The target was a DUF4136 domain-containing protein from a Planctomycetota bacterium, possibly just one domain of it.

Target sequence: MMTQVRTPRSRLRCFLPLLLVAACASTPDDQWTQAEFKVTNAKVLHEVIMMSMVDLGYPLGRESSPGKGEVISGWNESRSPFYGRGFRLKAMVKYRSLEIGEHQLECRVEREVNESYQGLDDQRDQWKRVDDDIQRAGHLLAKIRAYLAP

Starting antibody Fv: VH: QVQLQQSGPGLVKPSQTLSLTCGISGDSITKSDVLWNWLRQSPSRGLEWLGRTYYKKKWYNDYAVSMKSRITINPDTSRNQFSLQLNSVTPEDTAVYYCARYPIIYEDEDTEFEVVWGRGTLVTVSS VL: QSVLTQPPSASGTPGQRVTISCSGSSSNIGFFLVNWYQQVPGKPPKLLIYYNNKRSSGVSDRFSGSKSGTSASLAISGLQSEDEADYYCEAVDKITDELVFGGGTKLTVL

Modelled complex:
């Protein structure tokens, strides 16, 4: 597996004295994983990214922008009781040409947990963003690479 | 220390109802972060999940699709136990039956997965 | 037929490293965490590995787990005669909302 992977670690540390918890309110950072691919045809690359996302369970999203070098999936989600409140994943890939036959990809998998309660009163979904899933971003890049291997 | 004690008959005639009980010690059946499961294991089918019961402000039951028409799982809070009833059994229901306590998994937490299995009950369906 | 696919058998000699594979899909292993169990005859499954790669309390560091894409692997290093057992992988499947298992791998120590 020969992808260039970069995993930045910029999180606020939360100290939890009993009465002082405000430091834990930060929004998670976007954690992009970068890779370079040898592919000439940008239309083929776009289609491969979409197929890779679908193969890994991400629905096709409405926010894909072929002219902007961007593919954004819909939500891949579950509310299984084995996994508490439920969680969902959205994949995002940006690509740009570096030189003839070479593109740089940036991949991110956004993760949310559902904070709604199950009980006598049904509650609407309350999705809360948590840290991005770096491992799943790496798996998506590996799937893309496999498709592009002649 | 959580332990599960299974009881019930080991021989059931075809077309009858298989009935098993799982007693819980060291934990409450109403603990909000656990699921109470029934499973079975046979040489021909391997391990199969049958269903669960759990408490989250009220009781919930979920059953495997293949078992839905024949299965009932009931909690009993006064005895701290839960039961399995499987109607209209055939010899294909012969298996070792297990109850199991599964902790709920939270994707954003790094907590131990303290699963507990009962010892198993061999149930033979035969005339 | 099991939802997760394992080889039906594996073997090794004492001291060797063996791996046991578990193949699934994007709806189970590709989405959810994988657990591994050891089972000796006459006993219930015993948890070895949870959450893909974490060892259960009391489990030797000779056991390790990993996951890549829709496949998971259990590795046993320094194989010993007491490792002879059946091994099962487990995950949730999001389509059925059920707990699913591999068919099991019988490990023989030669």
């Amino acid at each position: 597996m020969m992808t260039q992977v970069r995993t930045p670690r910029s999180r606020l540390r939360c100290f939890l004295p009993l009465l002082l918890v405000a430091a834990c309110a930060s929004t998670p950072d976007d954690q992009w994983t970068q890779a370079e691919f040898k592919v000439t045809n940008a239309k083929v690359l776009h289609e491969v990214i979409m197929m890779s996302m679908v193969d890994l369970g991400y629905p096709l999203g409405r926010e894909s922008s072929p002219g902007k070098g961007e593919v954004i999936s819909g939500w891949n989600e579950s509310r299984s009781p084995f996994y508490g409140r439920g969680f969902r994943l959205k994949a995002m890939v940006k690509y740009r040409s570096l030189e003839i036959g070479e593109h740089q990809l940036e991949c991110r998998v956004e993760r949310e947990v559902n904070e709604s309660y199950q009980g006598l009163d049904d509650q609407r979904d309350q999705w809360k963003r948590v840290d991005d899933d770096i491992q799943r971003a790496g798996h998506l890049l590996a799937k893309i690479r496999a498709y592009l291997a002649p | 220390q959580v332990q599960l004690q299974q009881s019930g008959p080991g021989l059931v005639k075809p077309s009858q109802t298989l009935s098993l009980t799982c007693g819980i010690s060291g934990d409450s059946i109403t603990k909000s972060d656990v699921l109470w499961n029934w499973l079975r294991q046979s040489p021909s089918r391997g391990l199969e999940w049958l269903g669960r019961t759990y408490y989250k402000k009220k009781w919930y039951n979920d059953y495997a699709v293949s078992m839905k028409s024949r299965i009932t799982i009931n909690p009993d809070t006064s005895r701290n136990q839960f039961s399995l009833q499987l109607n209209s059994v055939t010899p294909e229901d012969t298996a070792v039956y297990y109850c199991a306590r599964y902790p709920i998994i939270y994707e954003d937490e790094d907590t131990e997965f303290e699963v507990v299995w009962g010892r198993g009950t061999l149930v033979t369906v035969s005339s | 037929q099991s939802v997760l696919t394992q080889p039906p058998s594996a073997s090794g000699t004492p001291g060797q490293r063996v791996t046991i594979s578990c193949s699934g899909s994007s709806s189970n292993i590709g989405f959810f965490l994988v657990n591994w169990y050891q089972q000796v005859p006459g006993k219930p499954p015993k948890l070895l590995i949870y959450y893909n790669n974490k060892r259960s309390s009391g489990v030797s560091d000779r056991f390790s787990g990993s996951k890549s894409g829709t496949s998971a692997s259990l590795a046993i290093s320094g194989l010993q005669s007491e490792d002879e057992a059946d091994y099962y992988c487990e995950a949730v499947d999001k389509i059925t909302d059920e707990l699913v298992f591999g068919g099991g791998t019988k490990l023989t120590v030669l």

The site centred on the target loop from Ser80 to Arg85, flanked by strands bearing Asn76, Phe87 and Arg111 and helices bearing Leu56 and Arg136. Binder residues carry H: or L: for the heavy or light chain, target residues have no prefix, and numbering is sequential along each chain. All structures, and every judgement of stronger, weaker or unchanged binding, came from computation rather than measurement. Each design was compared with its parent sequence, the best found up to then.

## Design 1

When lysine in place of H:Tyr60 and leucine in place of H:Tyr102 entered the binder, predicted affinity fell sharply. H:Tyr102 had rested against Phe82, which leucine only grazed, suggesting a loss of aromatic packing. Neither residue at H:60 made steady contact.

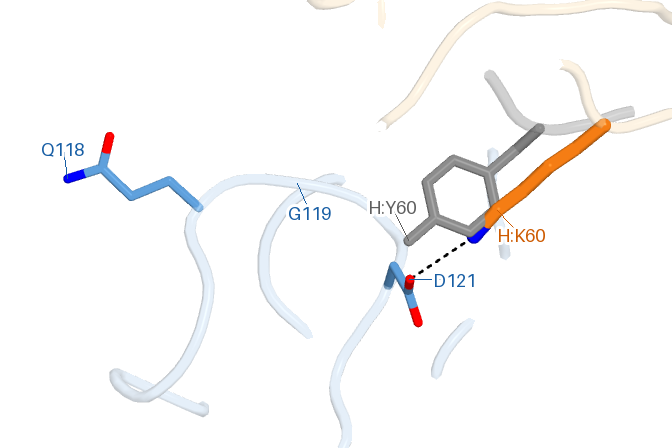
Lysine (orange) in place of H:Tyr60 (gray), with target Gln118, Gly119 and Asp121 (blue). Each close-up shows one of several predicted models, with close polar atoms joined by dashes; some don't hold up in repeat predictions, and the text doesn't count them.

## Design 2

With threonine in place of H:Tyr60 and tyrosine in place of L:Leu99, the modelled interaction was strongly disfavoured. No reliable binding arrangement emerged. L:Leu99 had lain against Phe82, where a larger ring may not have fitted.

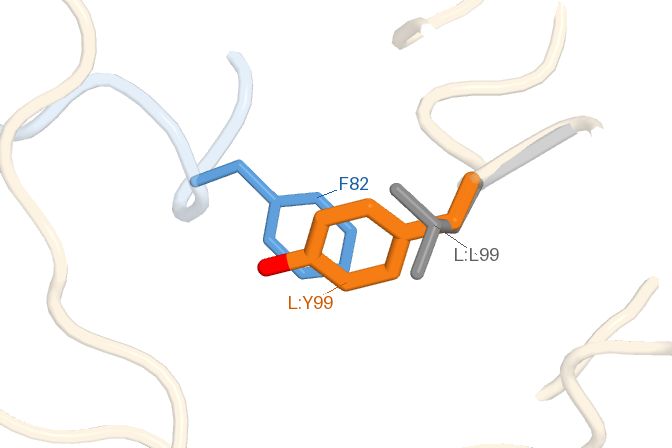
Tyrosine in place of L:Leu99, overlaid on the parent complex, with target Phe82.

## Design 3

Proline in place of H:Ile105 and tyrosine in place of L:Lys94 brought a large predicted loss in complex formation. The binder could not be placed with confidence. H:Ile105 had formed backbone hydrogen bonds with Phe82 and Gly84, and L:Lys94 had bonded to Asn76 and the Glu77 backbone. Either network may have been disrupted.

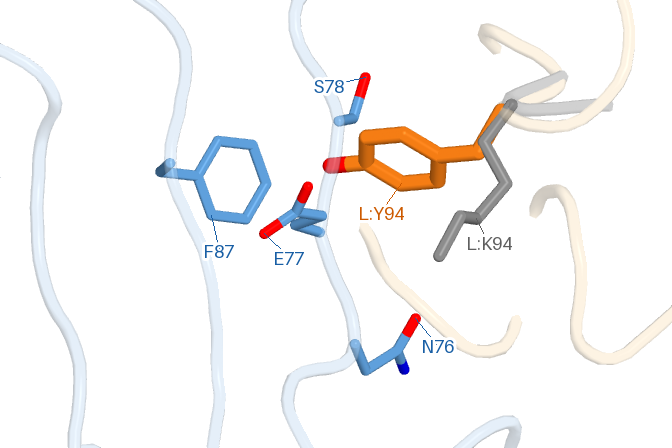
Tyrosine in place of L:Lys94, overlaid on the parent complex, with target Asn76, Glu77 and Ser78.

## Design 4

Per the model, proline in place of H:Ile105 and aspartate in place of H:Glu107 probably impaired recognition severely. The resulting geometry was uncertain. H:Glu107 had formed a salt bridge with Arg111 while lying against Tyr83 and Phe87, a reach that the shorter aspartate may have lacked.

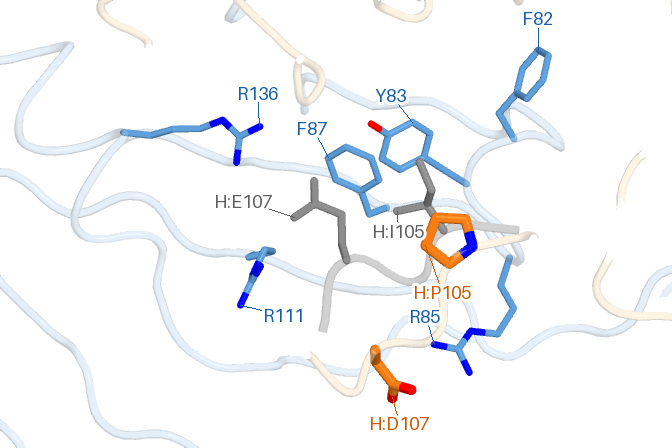
Proline at H:105 and aspartate at H:107, overlaid on the parent complex, with target Phe82, Tyr83 and Arg111.

## Design 5

With glycine in place of L:Leu33 and asparagine in place of L:Lys94, computed affinity dropped steeply. Glycine kept the backbone hydrogen bond to Tyr83 but had no side chain to cover its ring. Asparagine still bonded to the Glu77 backbone but lost Asn76. Both losses plausibly contributed.

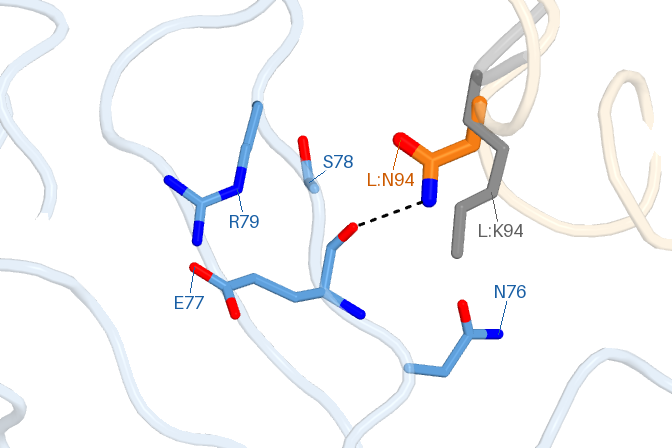
Asparagine in place of L:Lys94, with target Asn76 to Arg79.

## Design 6

In the variant with proline in place of H:Ile105 and tyrosine in place of L:Phe32, interaction was predicted to be disfavoured. Tyrosine preserved the packing against Ser78, Tyr83 and Phe87 and added a hydrogen bond to Ser78. Proline, which has no backbone NH, lost the Phe82 bond and the Tyr83 contact, perhaps outweighing that addition.

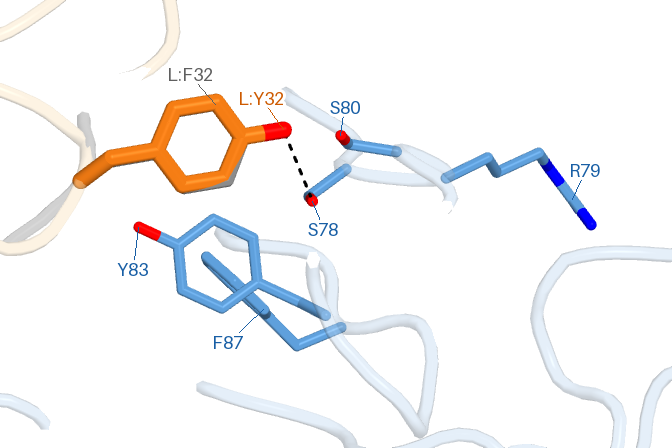
Tyrosine in place of L:Phe32, with target Ser78, Tyr83 and Phe87.

## Design 7

For arginine in place of H:Glu107 and isoleucine in place of L:Leu33, the computed consequence was a large loss of binding. The Arg111 salt bridge vanished, and the new arginine lay against Val113 and Val130, possibly diverted by charge repulsion. Isoleucine retained the backbone bond to Tyr83 but not the packing.

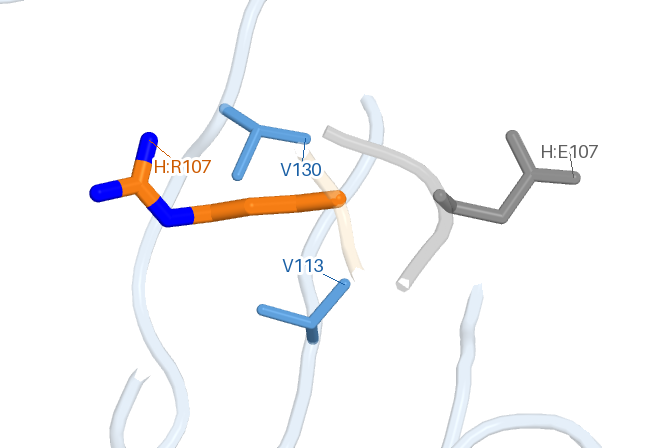
Arginine in place of H:Glu107, with the parent overlaid on the new complex and target Val113 and Val130.

## Design 8

The model indicated that leucine in place of H:Tyr54 and proline in place of H:Ile105 probably impaired recognition. H:54 exchanged Pro81 for Phe82, and proline lost both backbone bonds. The binder shifted, and H:Leu35 and H:Arg52 also left Pro81, suggesting a looser hold on the loop.

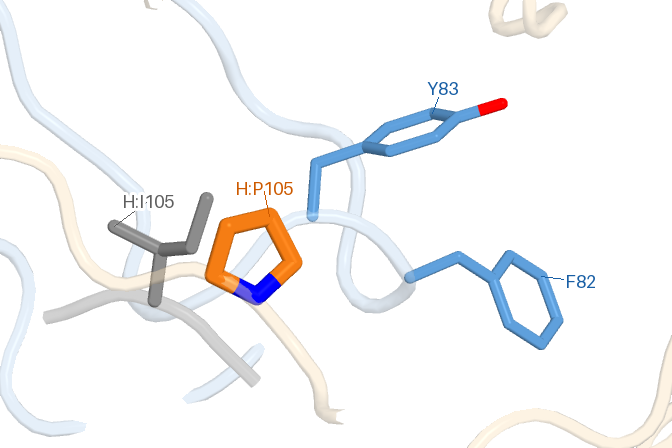
Proline in place of H:Ile105, with target Phe82 and Tyr83.

## Design 9

When the binder received histidine in place of H:Tyr106 and glutamine in place of L:Asp97, expected affinity fell. Histidine gave up the tyrosine's contacts with Gly84 and Arg85. Glutamine merely brushed Ser80, to which aspartate had hydrogen-bonded. Either replacement could have been responsible.

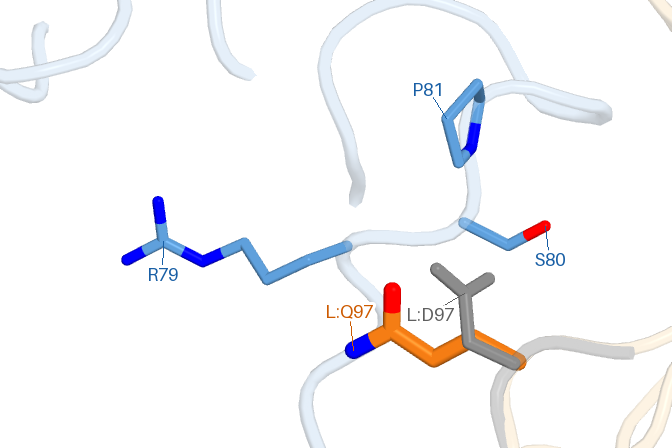
Glutamine in place of L:Asp97, with target Arg79, Ser80 and Pro81.

## Design 10

With isoleucine in place of H:Tyr54 and tryptophan in place of L:Leu33, the computed interaction was disfavoured. H:54 moved from Pro81 to Leu120. Tryptophan still lay against Tyr83 but lost the backbone hydrogen bond, perhaps because its bulk altered the spacing.

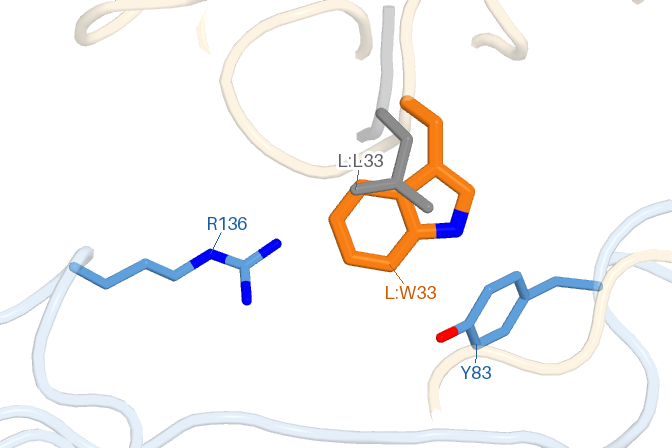
Tryptophan in place of L:Leu33, with target Tyr83 and Arg136.

## Design 11

Tyrosine in place of both H:Ile104 and H:Glu107 produced a large loss in modelled complex formation. H:Tyr104 engaged Pro81, Gly84 and Arg85 on a loop that isoleucine had only skimmed, but the binder shifted. H:Tyr107 offered Arg111 a hydrogen bond, probably a poor substitute for the salt bridge.

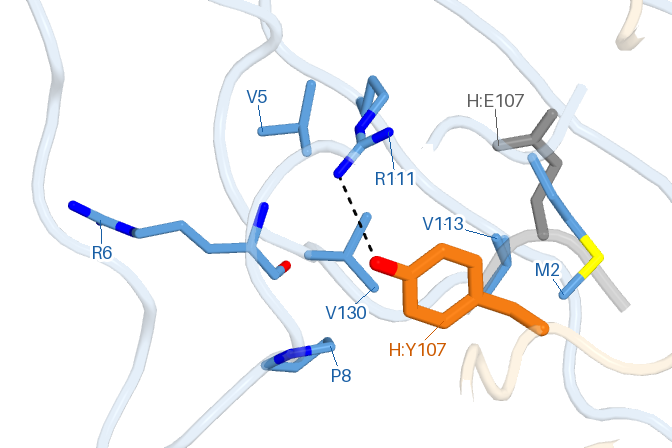
Tyrosine in place of H:Glu107, with the parent overlaid on the new complex and target Arg111, Val113 and Val130.

## Design 12

Per the model, arginine in place of L:Ser26 and tyrosine in place of L:Leu33 probably enhanced recognition. Serine had touched only Leu56, whereas the longer arginine also reached Gly57 and hydrogen-bonded to the Val54 backbone. Tyrosine kept both the packing and the backbone bond with Tyr83, unlike glycine, isoleucine or tryptophan. The two effects could not be separated, and both replacements entered the parent sequence.

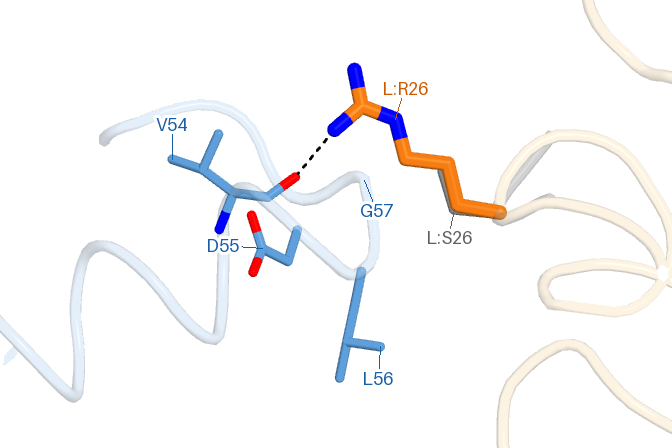
Arginine in place of L:Ser26, with target Val54 to Gly57.

## Design 13

When threonine in place of H:Ser32 and valine in place of H:Ile105 were introduced, predicted affinity roughly held. Valine, β-branched and hydrophobic like isoleucine, kept the Phe82 backbone bond and the Tyr83 contact. H:32 lost only a marginal contact with Gln4. The parent sequence stayed unchanged.

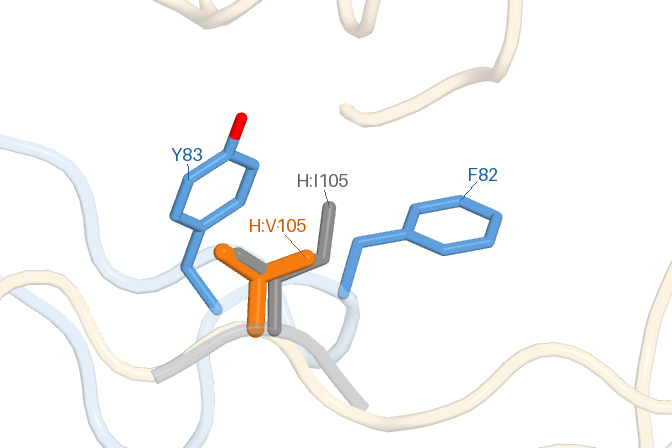
Valine in place of H:Ile105, with target Phe82 and Tyr83.

## Design 14

With histidine in place of H:Tyr106 and methionine in place of L:Phe31, the modelled interaction was favoured. Histidine lost contact with Arg6 and Gly84, while methionine kept the phenylalanine's contacts except Leu89. Those changes did not explain the gain. However, H:Glu107 acquired a salt bridge with Arg136 and packing against Arg111, which may have helped despite a closer approach to acidic Asp133. This design became the parent sequence.

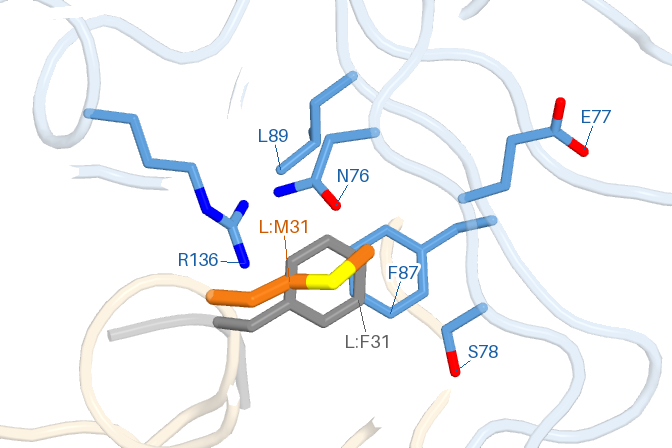
Methionine in place of L:Phe31, with target Asn76, Ser78, Phe87, Leu89 and Arg136.

## Design 15

Threonine in place of L:Arg26 and valine in place of L:Met31 led to a large predicted loss of binding. Threonine touched only Leu56, forfeiting the Val54 bond. Valine kept Phe87 and the backbone bond to Arg136 but lost Asn76, Glu77 and Ser78. Both side chains seemed too short.

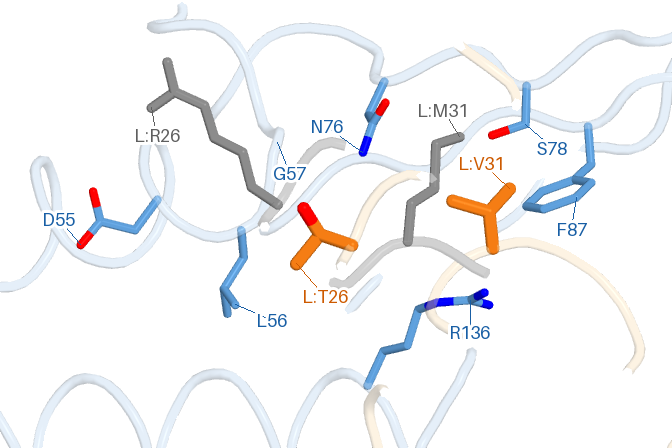
Threonine at L:26 and valine at L:31, with target Leu56, Asn76, Phe87 and Arg136.

## Design 16

According to the model, aspartate in place of H:Glu107 and lysine in place of L:Glu98 probably impaired recognition greatly. No dependable complex was obtained. Shortening H:107 may have broken its bridges to Arg111 and Arg136, although the charge reversal at L:98, previously in faint contact with Phe82, could also have mattered.

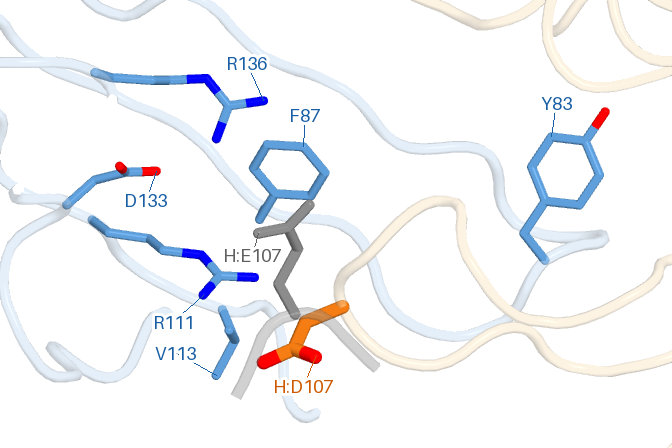
Aspartate in place of H:Glu107, with target Tyr83, Phe87, Arg111 and Arg136.

## Design 17

With valine in place of H:Pro103 and phenylalanine in place of L:Gly30, computed affinity fell sharply. The binder's position was left uncertain. The original residues had only grazed Phe82 and Leu56, respectively, so contacts explained little. Proline and glycine may instead have maintained the shapes of their loops.

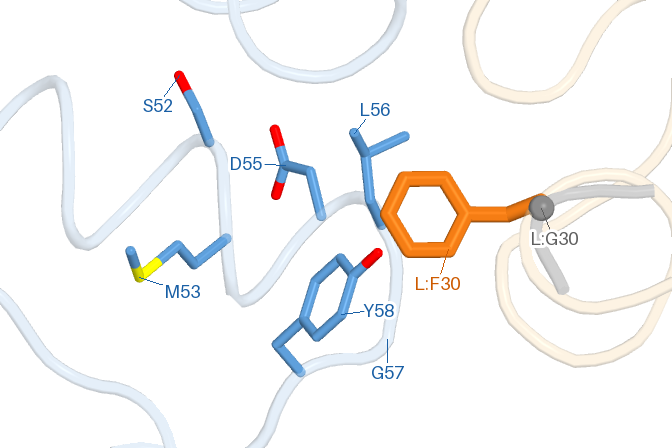
Phenylalanine in place of L:Gly30, overlaid on the parent complex, with target Asp55, Leu56 and Gly57.

## What the target favoured

Design 14 was the best overall, with predicted binding far better than the start. It carried L:Arg26, L:Met31, L:Tyr33 and H:His106.

Final sequence: VH: QVQLQQSGPGLVKPSQTLSLTCGISGDSITKSDVLWNWLRQSPSRGLEWLGRTYYKKKWYNDYAVSMKSRITINPDTSRNQFSLQLNSVTPEDTAVYYCARYPIIHEDEDTEFEVVWGRGTLVTVSS VL: QSVLTQPPSASGTPGQRVTISCSGSRSNIGMFYVNWYQQVPGKPPKLLIYYNNKRSSGVSDRFSGSKSGTSASLAISGLQSEDEADYYCEAVDKITDELVFGGGTKLTVL

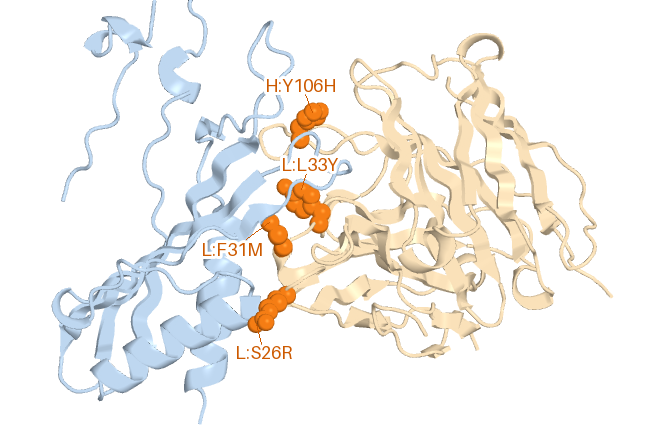
The final complex, with the target pale blue, the binder pale orange and the replaced side chains as orange spheres.

The predictions favoured a largely hydrophobic enclosure for Pro81, Phe82 and Tyr83, built from H:Leu35, H:Trp49, H:Arg52, H:Tyr54, H:Tyr102, L:Phe32, L:Val92 and L:Leu99. Isoleucine or valine suited H:105, whose backbone bonded to Phe82, and tyrosine suited L:33, where it kept both packing and a backbone bond with Tyr83.

Around this core, they favoured side chains with reach: glutamate at H:107 for Arg111 and Arg136, arginine at L:26 for the Val54 backbone, methionine at L:31 for Asn76 to Ser78, and lysine at L:94 for hydrogen bonds to Asn76 and Glu77.

They argued against proline at H:105, a shorter, neutral or positive residue at H:107, aliphatic replacements at H:54, and short branched residues at L:26 and L:31. Because the replacements always came in pairs, each preference at a single position remained an inference.